Engineer: The target is the Holliday junction resolvase RusA: MPKGFKAPVTTLSQEAKDYKRTVAWMCKEAGIRKPFTGRIELTIKLYPKRPLDAAKRMRLDPETWDDTVQCIDLGNCEKVLSDALNGIAWVDDKKHRRIVLERMEPDGDARVEIVIREMAPARVQEVLL

The starting antibody Fv, numbered sequentially along each of its heavy (HC) and light (LC) chains, is: VH: QVQLVQSGAEVKKPGSSVKVSCKASGYTFSRYAISWVRQAPGQGLEWMGRINLYSGPINYAQKFQGRVTITADKSTSTAYMELSSLRSEDTAVYYCARALRAGYPFDEMGYWGQGTTVTVSS VL: QSVLTQPPSASGTPGQRVTISCSGSSSNIGAGGVNWYQQLPGTAPKLLIYDNNKRPRGVPDRFSGSKSGTSASLAISGLQSEDEADYYCAATDYDSFTSVFGGGIKLTVL

A model of the two together, with the target as the first chain:
């Protein structure tokens, strides 16, 4: 069964140790108390903070208004989250079969939404092993 | 600038319920956890529970599980704690407190309400 | 009985250094941060130390915290008469996601 949780985005006032501890807590509180041992799909949705002038931007440029909103790099976001969850949510990050990263349209507070799903092995058809 | 203003003192009979409010101002309500702590006369502090408005989870101390309900109304920036099946030992000052750091689930209770006295007597 | 154990009282004279202890378990103090609260008579508690050794804005540096294993300490150097208060340690339990306070310690300044 997929398990999901919400975590903050790193801020200037956070130490890296504090952030890792917070993410691990939120993961465990969401029900991931033992590491997954199988194949993993990791989905990360990064929400930038909605700017105060979002309504004005949307009116002037409804299709691309959020392209210039300040946001951390998706790759760095994934690296920090994966480091924090290694040994917590999964035994070994070499078992990841799919990582989905998406930057989302801002709708409020800056956050990340994380979903972890254990995947079934690939089917073997018409072969005796 | 951060303020937590609690509802007024209450006198209750055993077996009834009390609902204490905690009106927040001076900050973005939805970014911080709110915790509830009580203190019986002459006694120490007792943690009751927390609502993390940023991430959503609510956690209760085992002693109060089944009797306490913590809620919040984001439109009014108000947190609530309801304690049911009151007994004389529930006579205490009840505090709400806001977490020091946004988004954190830890009970680093940096800002406190003024307290609400609840007296349970027949 | 409190999950976090503190001695019931301590005393010191102005200018002295006083250390207040707090003992817990591997699931609370051993797993995460310890917080300390000061409560003056008739007032709400005040956060004095968070995450073992960090001071909120406005707390003097003569207050310091430390932790070793499942035990934590609050040290007050240059003791002043206004430090007479109750002091509570607190920690979050990482198995239950709940917090607990110590029983509190009354500090008397002689």
């Amino acid at each position: 069964m997929p398990k999901g949780f919400k975590a903050p985005v790193t801020t200037l006032s956070q130490e890296a140790k504090d952030y890792k501890r917070t993410v691990a807590w939120m993961c465990k509180e969401a029900g991931i108390r033992k590491p997954f041992t199988g194949r993993i799909e990791l989905t990360i949705k990064l929400y930038p903070k909605r700017p105060l002038d979002a309504a004005k931007r949307m009116r002037l440029d409804p299709e691309t208004w959020d392209d210039t909103v300040q946001c951390i790099d998706l790759g760095n976001c994934e690296k920090v989250l994966s480091d924090a969850l290694n040994g917590i949510a999964w035994v070994d990050d070499k078992k990841h079969r799919r990582i989905v990263l998406e930057r989302m349209e801002p709708d409020g507070d800056a956050r990340v939404e994380i979903v972890i799903r254990e995947m079934a092995p690939a089917r073997v058809q018409e072969v005796l092993l | 600038q951060v303020q937590l203003v609690q509802s007024g003192a209450e006198v209750k009979k055993p077996g009834s319920s009390v609902k204490v409010s905690c009106k927040a101002s001076g900050y973005t309500f939805s970014r911080y956890a709110i915790s509830w702590v009580r203190q019986a006369p002459g006694q120490g502090l007792e943690w009751m529970g927390r609502i993390n408005l940023y991430s959503g989870p609510i956690n209760y101390a085992q002693k109060f599980q089944g009797r306490v309900t913590i809620t919040a109304d984001k439109s009014t920036s108000t947190a609530y704690m309801e304690l049911s099946s009151l007994r004389s030992e529930d006579t205490a000052v009840y505090y709400c407190a806001r977490a020091l750091r946004a988004g954190y689930p830890f009970d680093e209770m940096g800002y406190w309400g003024q307290g609400t006295t609840v007296t349970v007597s027949s | 009985q409190s999950v976090l154990t503190q001695p019931p009282s301590a005393s010191g004279t102005p200018g002295q250094r006083v250390t207040i202890s707090c003992s817990g378990s591997s699931s609370n103090i051993g797993a995460g941060g310890v917080n300390w609260y000061q409560q003056l008579p008739g007032t709400a508690p005040k956060l004095l130390i968070y995450d073992n050794n960090k001071r909120p804005r406005g707390v003097p540096d003569r207050f310091s915290g430390s932790k070793s294993g499942t035990s934590a300490s609050l040290a007050i150097s240059g003791l002043q008469s206004e430090d007479e208060a109750d002091y509570y340690c607190a920690a979050t339990d990482y198995d239950s996601f709940t917090s607990v306070f110590g029983g509190g310690i009354k500090l008397t300044v002689l």

Analyst: All structures and binding effects here are computed rather than measured.

Engineer: What does HC S55A + HC P57Y + LC K54N do?

Analyst: It is predicted to weaken binding, so the start remains the incumbent. Beforehand, HC Ser55 grazes target Lys6, HC Pro57 rests against target Glu29, and LC Lys54 forms salt bridges with target Glu15 and Asp18. Losing that positive charge may hurt, but the variant cannot be placed reliably and the replacements are not separated.

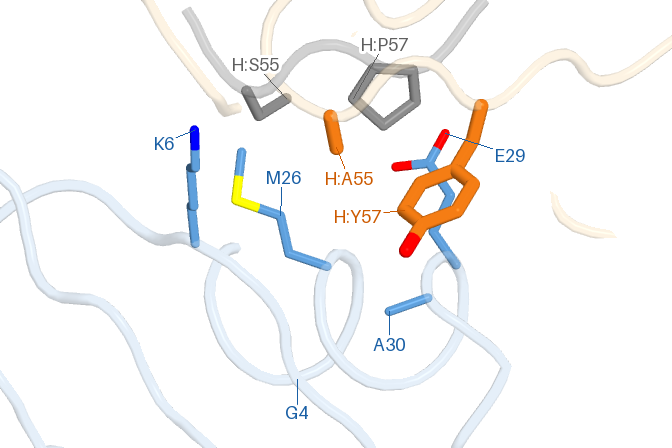
HC P57Y + HC S55A near target Lys6, Met26 and Glu29, with old side chains gray, new ones orange and target residues blue. Only one of the repeated predictions is pictured each time, with dashes for its possible hydrogen bonds; the description keeps to bonds found in a majority of the models.

Engineer: And HC Y54F + HC P57F + LC F97V?

Analyst: Predicted binding is about unchanged, and the incumbent stays. HC Phe54 meets target Met26, giving up the tyrosine's hydrogen bonds to target Lys6, Ala7 and Ala110. HC Phe57 reaches target Ala30 as well as Glu29, while LC Val97 keeps the phenylalanine's partners. Gains and losses may cancel.

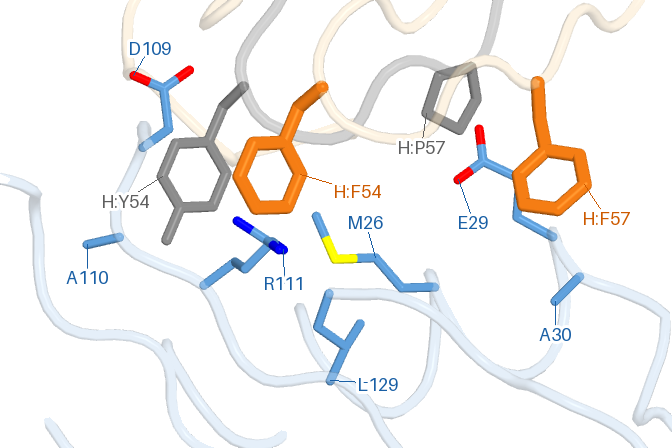
HC Y54F + HC P57F near target Met26, Glu29, Ala30 and Ala110.

Engineer: What about HC R31S?

Analyst: This replacement is predicted to strengthen binding and is carried forward. HC Arg31 pairs with target Asp109 but sits near the positive target Lys49. Serine holds Asp109 through a hydrogen bond, probably sparing the binder that repulsion.

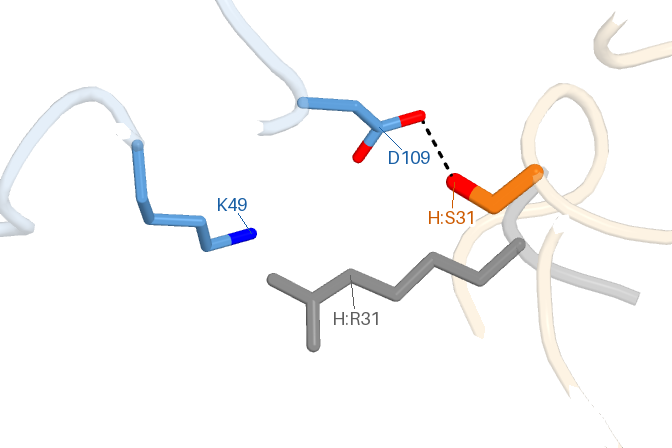
HC R31S beside target Lys49 and Asp109.

Engineer: How does HC R101D fare?

Analyst: It is predicted to weaken binding greatly and is dropped. HC Arg101, in CDR-H3, makes a salt bridge with target Asp18. The variant has no dependable pose, but aspartate would presumably turn that attraction into repulsion.

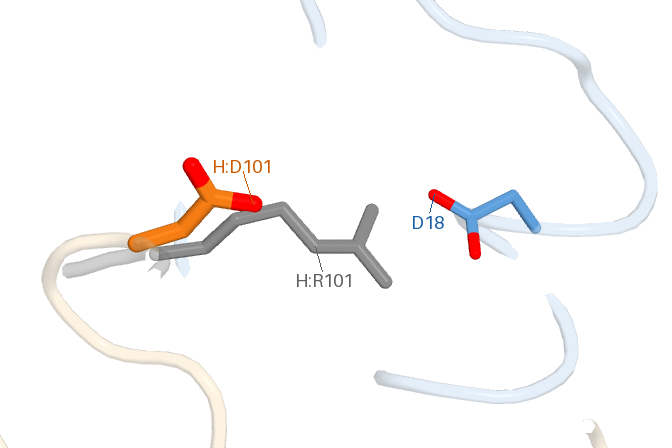
HC R101D overlaid on the earlier design's pose, beside target Asp18.

Engineer: What comes of HC R50Y + HC S55Y + LC F97R?

Analyst: Binding is predicted to weaken sharply, so the incumbent holds. The trial removes HC Arg50's salt bridge to target Glu29 and LC Phe97's packing against target Trp25, Lys28, Glu29 and Arg33. It also enlarges HC Ser55, which only brushes target Met26. An arginine near target Lys28 and Arg33 could be repelled, but without a credible pose the cause stays open.

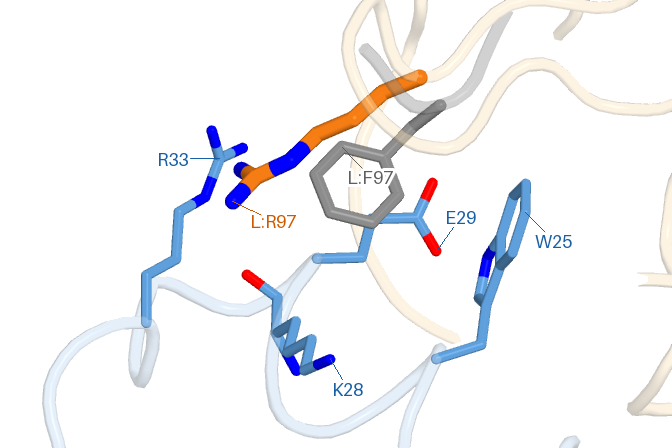
LC F97R overlaid on the earlier design's pose, with target Trp25, Lys28, Glu29 and Arg33.

Engineer: And HC S55F + LC F97L?

Analyst: The pair is predicted to strengthen binding and joins the incumbent. Where serine hardly reaches, HC Phe55 in CDR-H2 lies against target Lys6, Ala7, Pro8, Met26 and Arg111. LC Leu97 keeps target Trp25, Lys28 and Glu29 but releases Arg33. The added burial may outweigh lost polar contacts, including HC Arg50's salt bridge.

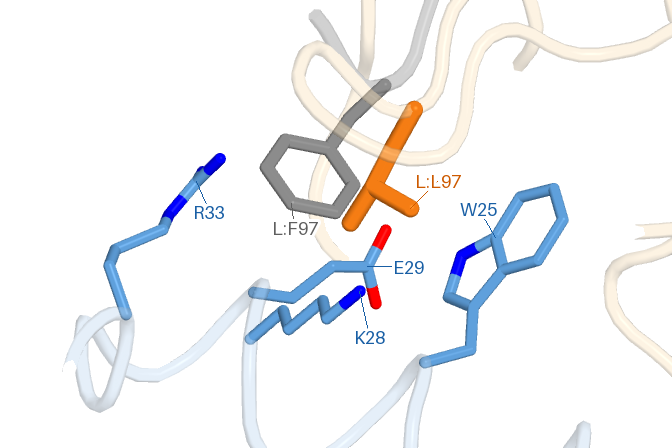
LC F97L among target Trp25, Lys28, Glu29 and Arg33.

Engineer: What happens with HC F55S alone?

Analyst: Restoring serine is predicted to weaken binding greatly, so phenylalanine stays. The ring's broad packing shrinks to a glancing contact with target Glu29, and HC Tyr104 loses target Gln14. This isolates HC Phe55 as important in this design, probably because it covers nonpolar surface.

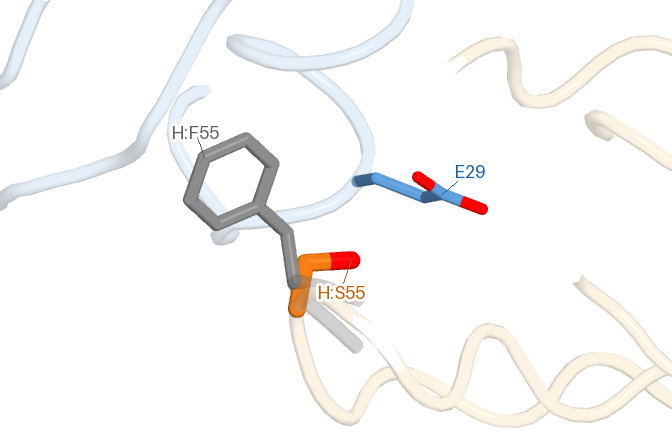
HC F55S near target Glu29, with the old binder overlaid on the new pose.

Engineer: And LC L97V alone?

Analyst: It is predicted to weaken binding severely, and leucine is retained. Valine at this CDR-L3 position still meets target Trp25, Lys28 and Glu29 and adds Arg33, so the local contacts do not explain the result. Farther off, HC Tyr104 loses target Gln14 and HC Arg101 nears the like-charged target Arg21, suggesting a shifted fit.

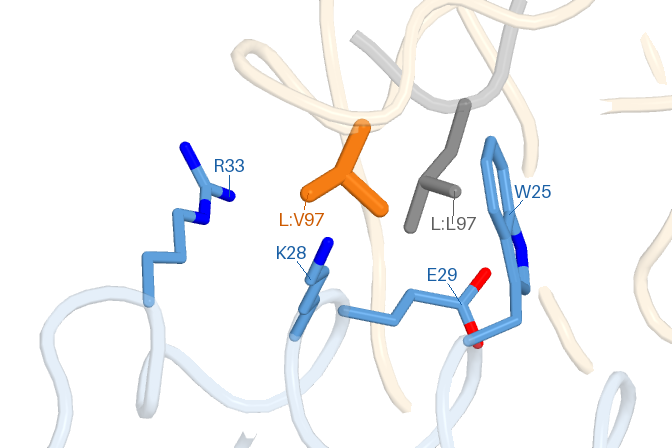
LC L97V among target Trp25, Lys28, Glu29 and Arg33.

Engineer: What does HC P105Y give?

Analyst: Much weaker predicted binding, leaving the incumbent in place. HC Pro105 sits against target Thr22 and Trp25. No trustworthy pose emerges for tyrosine, which may be too bulky there or may cost CDR-H3 the shape proline imposes.

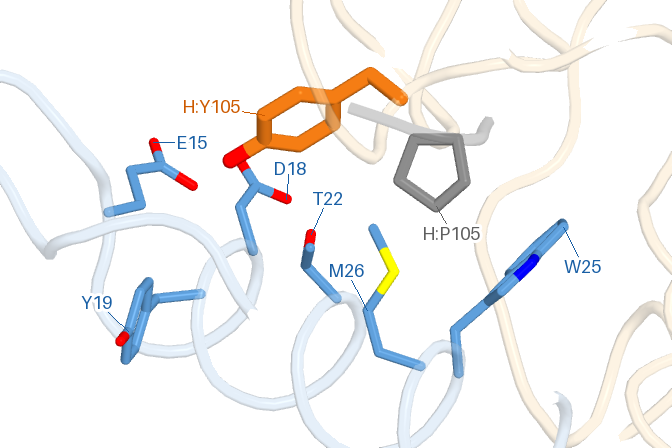
HC P105Y overlaid on the earlier design's pose, near target Asp18, Thr22, Trp25 and Met26.

Engineer: How about HC R50W + HC Y104N?

Analyst: Together they are predicted to weaken binding greatly, and neither is kept. In the incumbent, HC Arg50 leans on target Trp25, while HC Tyr104 hydrogen-bonds to target Gln14 and packs against it and Asp18. Asparagine may fall short and tryptophan may crowd the site, but the variant's placement is uncertain and neither can be blamed alone.

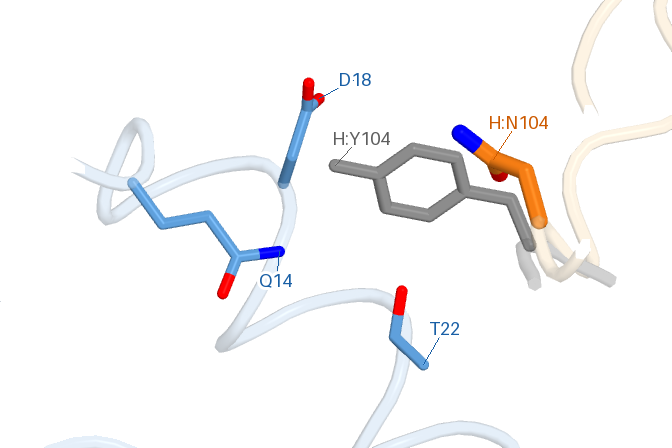
HC Y104N near target Gln14, Asp18 and Thr22.

Engineer: What does HC P57F do by itself?

Analyst: It is predicted to strengthen binding, giving a new incumbent. Proline touches target Glu29, whereas phenylalanine also covers Met26, and HC Asn59 gains a hydrogen bond to target Glu29. An aromatic ring suits methionine's flexible, nonpolar side chain, which plausibly explains the gain.

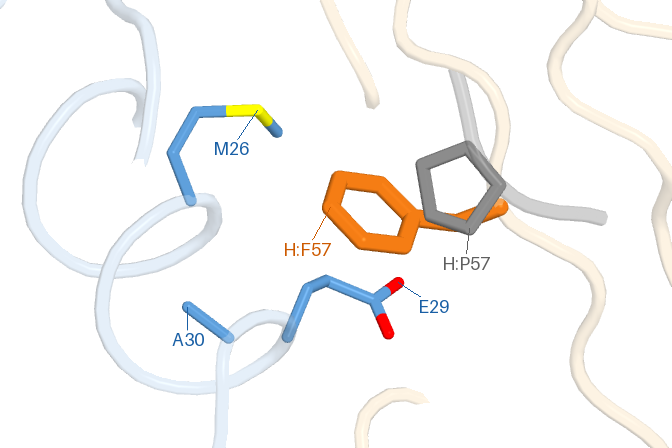
HC P57F beside target Met26, Glu29 and Ala30.

Engineer: And HC F106T + LC A31W + LC Y94F?

Analyst: Binding is predicted to strengthen, and all three are carried forward. HC Phe106 spans target Asp18, Arg21 and Trp25, while threonine keeps only Trp25. LC Trp31 covers target Arg21 and Trp25, where alanine scarcely reaches Arg21. LC Phe94 trades the tyrosine's contact with target Trp25 and backbone hydrogen bond to Lys28 for packing against target Ala24, Lys28 and Ile88. The LC seems to take on more of the helix, though no replacement earns individual credit.

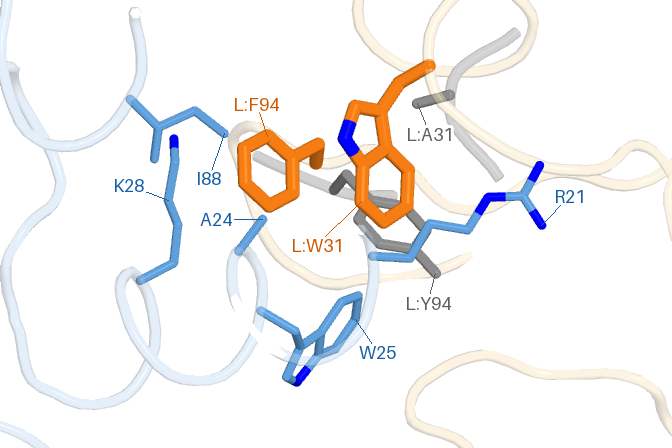
LC Y94F + LC A31W with target Arg21, Ala24, Trp25, Lys28 and Ile88.

Engineer: What follows from HC F55N + HC F57Y?

Analyst: This trial is predicted to weaken binding, so both phenylalanines stay. HC Asn55 exchanges packing against target Thr22 and Met26 for a hydrogen bond to Glu29. HC Tyr57 meets target Glu29 and Ala30 but leaves Trp25 and Met26. Withdrawing both rings from Met26 is a likely cost.

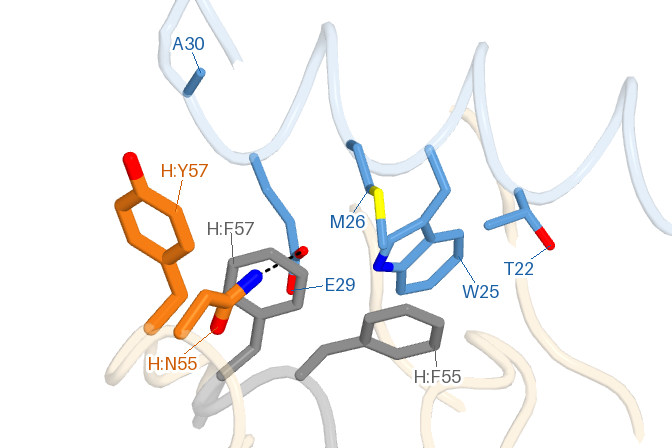
HC F57Y + HC F55N near target Thr22, Trp25, Met26 and Glu29.

Engineer: What about LC G33E?

Analyst: Predicted binding hardly moves, and glycine remains. Either residue at this CDR-L1 position only skims target Arg21, so the added negative charge finds no salt bridge.

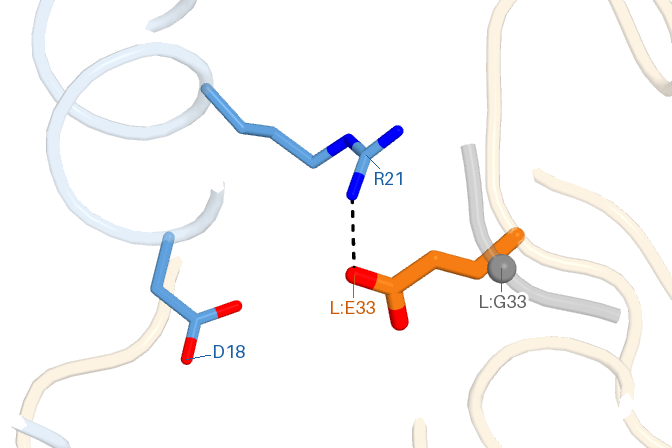
LC G33E near target Asp18 and Arg21.

Engineer: And HC F55N + LC L97M?

Analyst: Binding is predicted to stay about level, so the incumbent stands. HC Asn55 again swaps target Thr22 and Met26 for a hydrogen bond to Glu29, and HC Asn52 gains one there too. LC Met97 keeps leucine's partners. The new polar contacts, the methionine or the retained HC Phe57 may offset the missing ring.

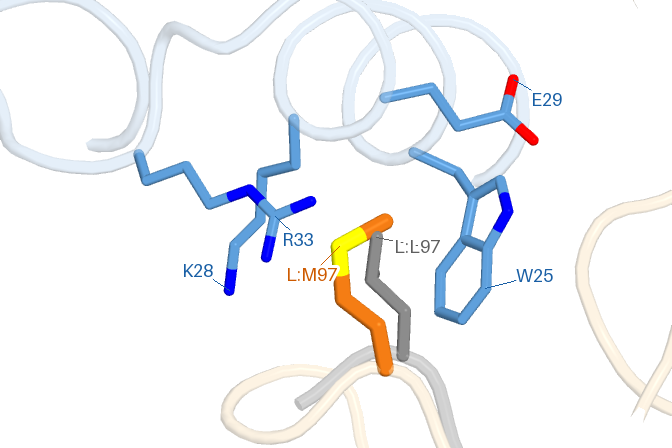
LC L97M among target Trp25, Lys28, Glu29 and Arg33.

Engineer: Which design ranks best overall?

Analyst: The one carrying HC R31S + HC S55F + HC P57F + HC F106T + LC A31W + LC Y94F + LC F97L. It is predicted to bind far more strongly than the start, with moderate confidence in the modelled interface. Its sequence is: VH: QVQLVQSGAEVKKPGSSVKVSCKASGYTFSSYAISWVRQAPGQGLEWMGRINLYFGFINYAQKFQGRVTITADKSTSTAYMELSSLRSEDTAVYYCARALRAGYPTDEMGYWGQGTTVTVSS VL: QSVLTQPPSASGTPGQRVTISCSGSSSNIGWGGVNWYQQLPGTAPKLLIYDNNKRPRGVPDRFSGSKSGTSASLAISGLQSEDEADYYCAATDFDSLTSVFGGGIKLTVL

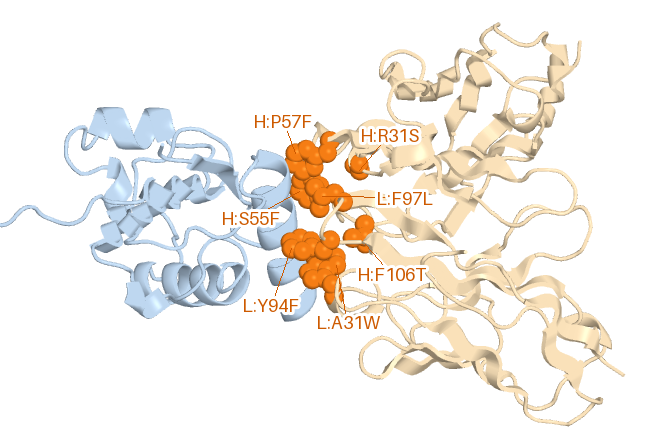
The whole final complex, with the target pale blue, the binder pale orange and side chains differing from the start as orange spheres.

Engineer: What does this target want from a binder?

Analyst: The predictions favor nonpolar cover along the helix bearing target Trp25. That residue is surrounded by HC Arg50, Phe57, Pro105 and Thr106 and LC Trp31, Thr92 and Leu97, while HC Phe55 and Phe57 cover target Met26. Around this core they favor matched charges: HC Arg101 with target Asp18, LC Lys54 with target Glu15, LC Asp51 with target Lys17 and Arg21, and LC Asp95 with target Lys28. HC Tyr104 and Asn59 add hydrogen bonds, and small, neutral serine is preferred to arginine at HC 31.

They disfavor aspartate at HC 101, tyrosine at HC 105, serine at HC 55 and valine in place of LC Leu97. Context matters, though: valine at LC 97 and asparagine at HC 55 each appear in a combination that leaves predicted binding about unchanged.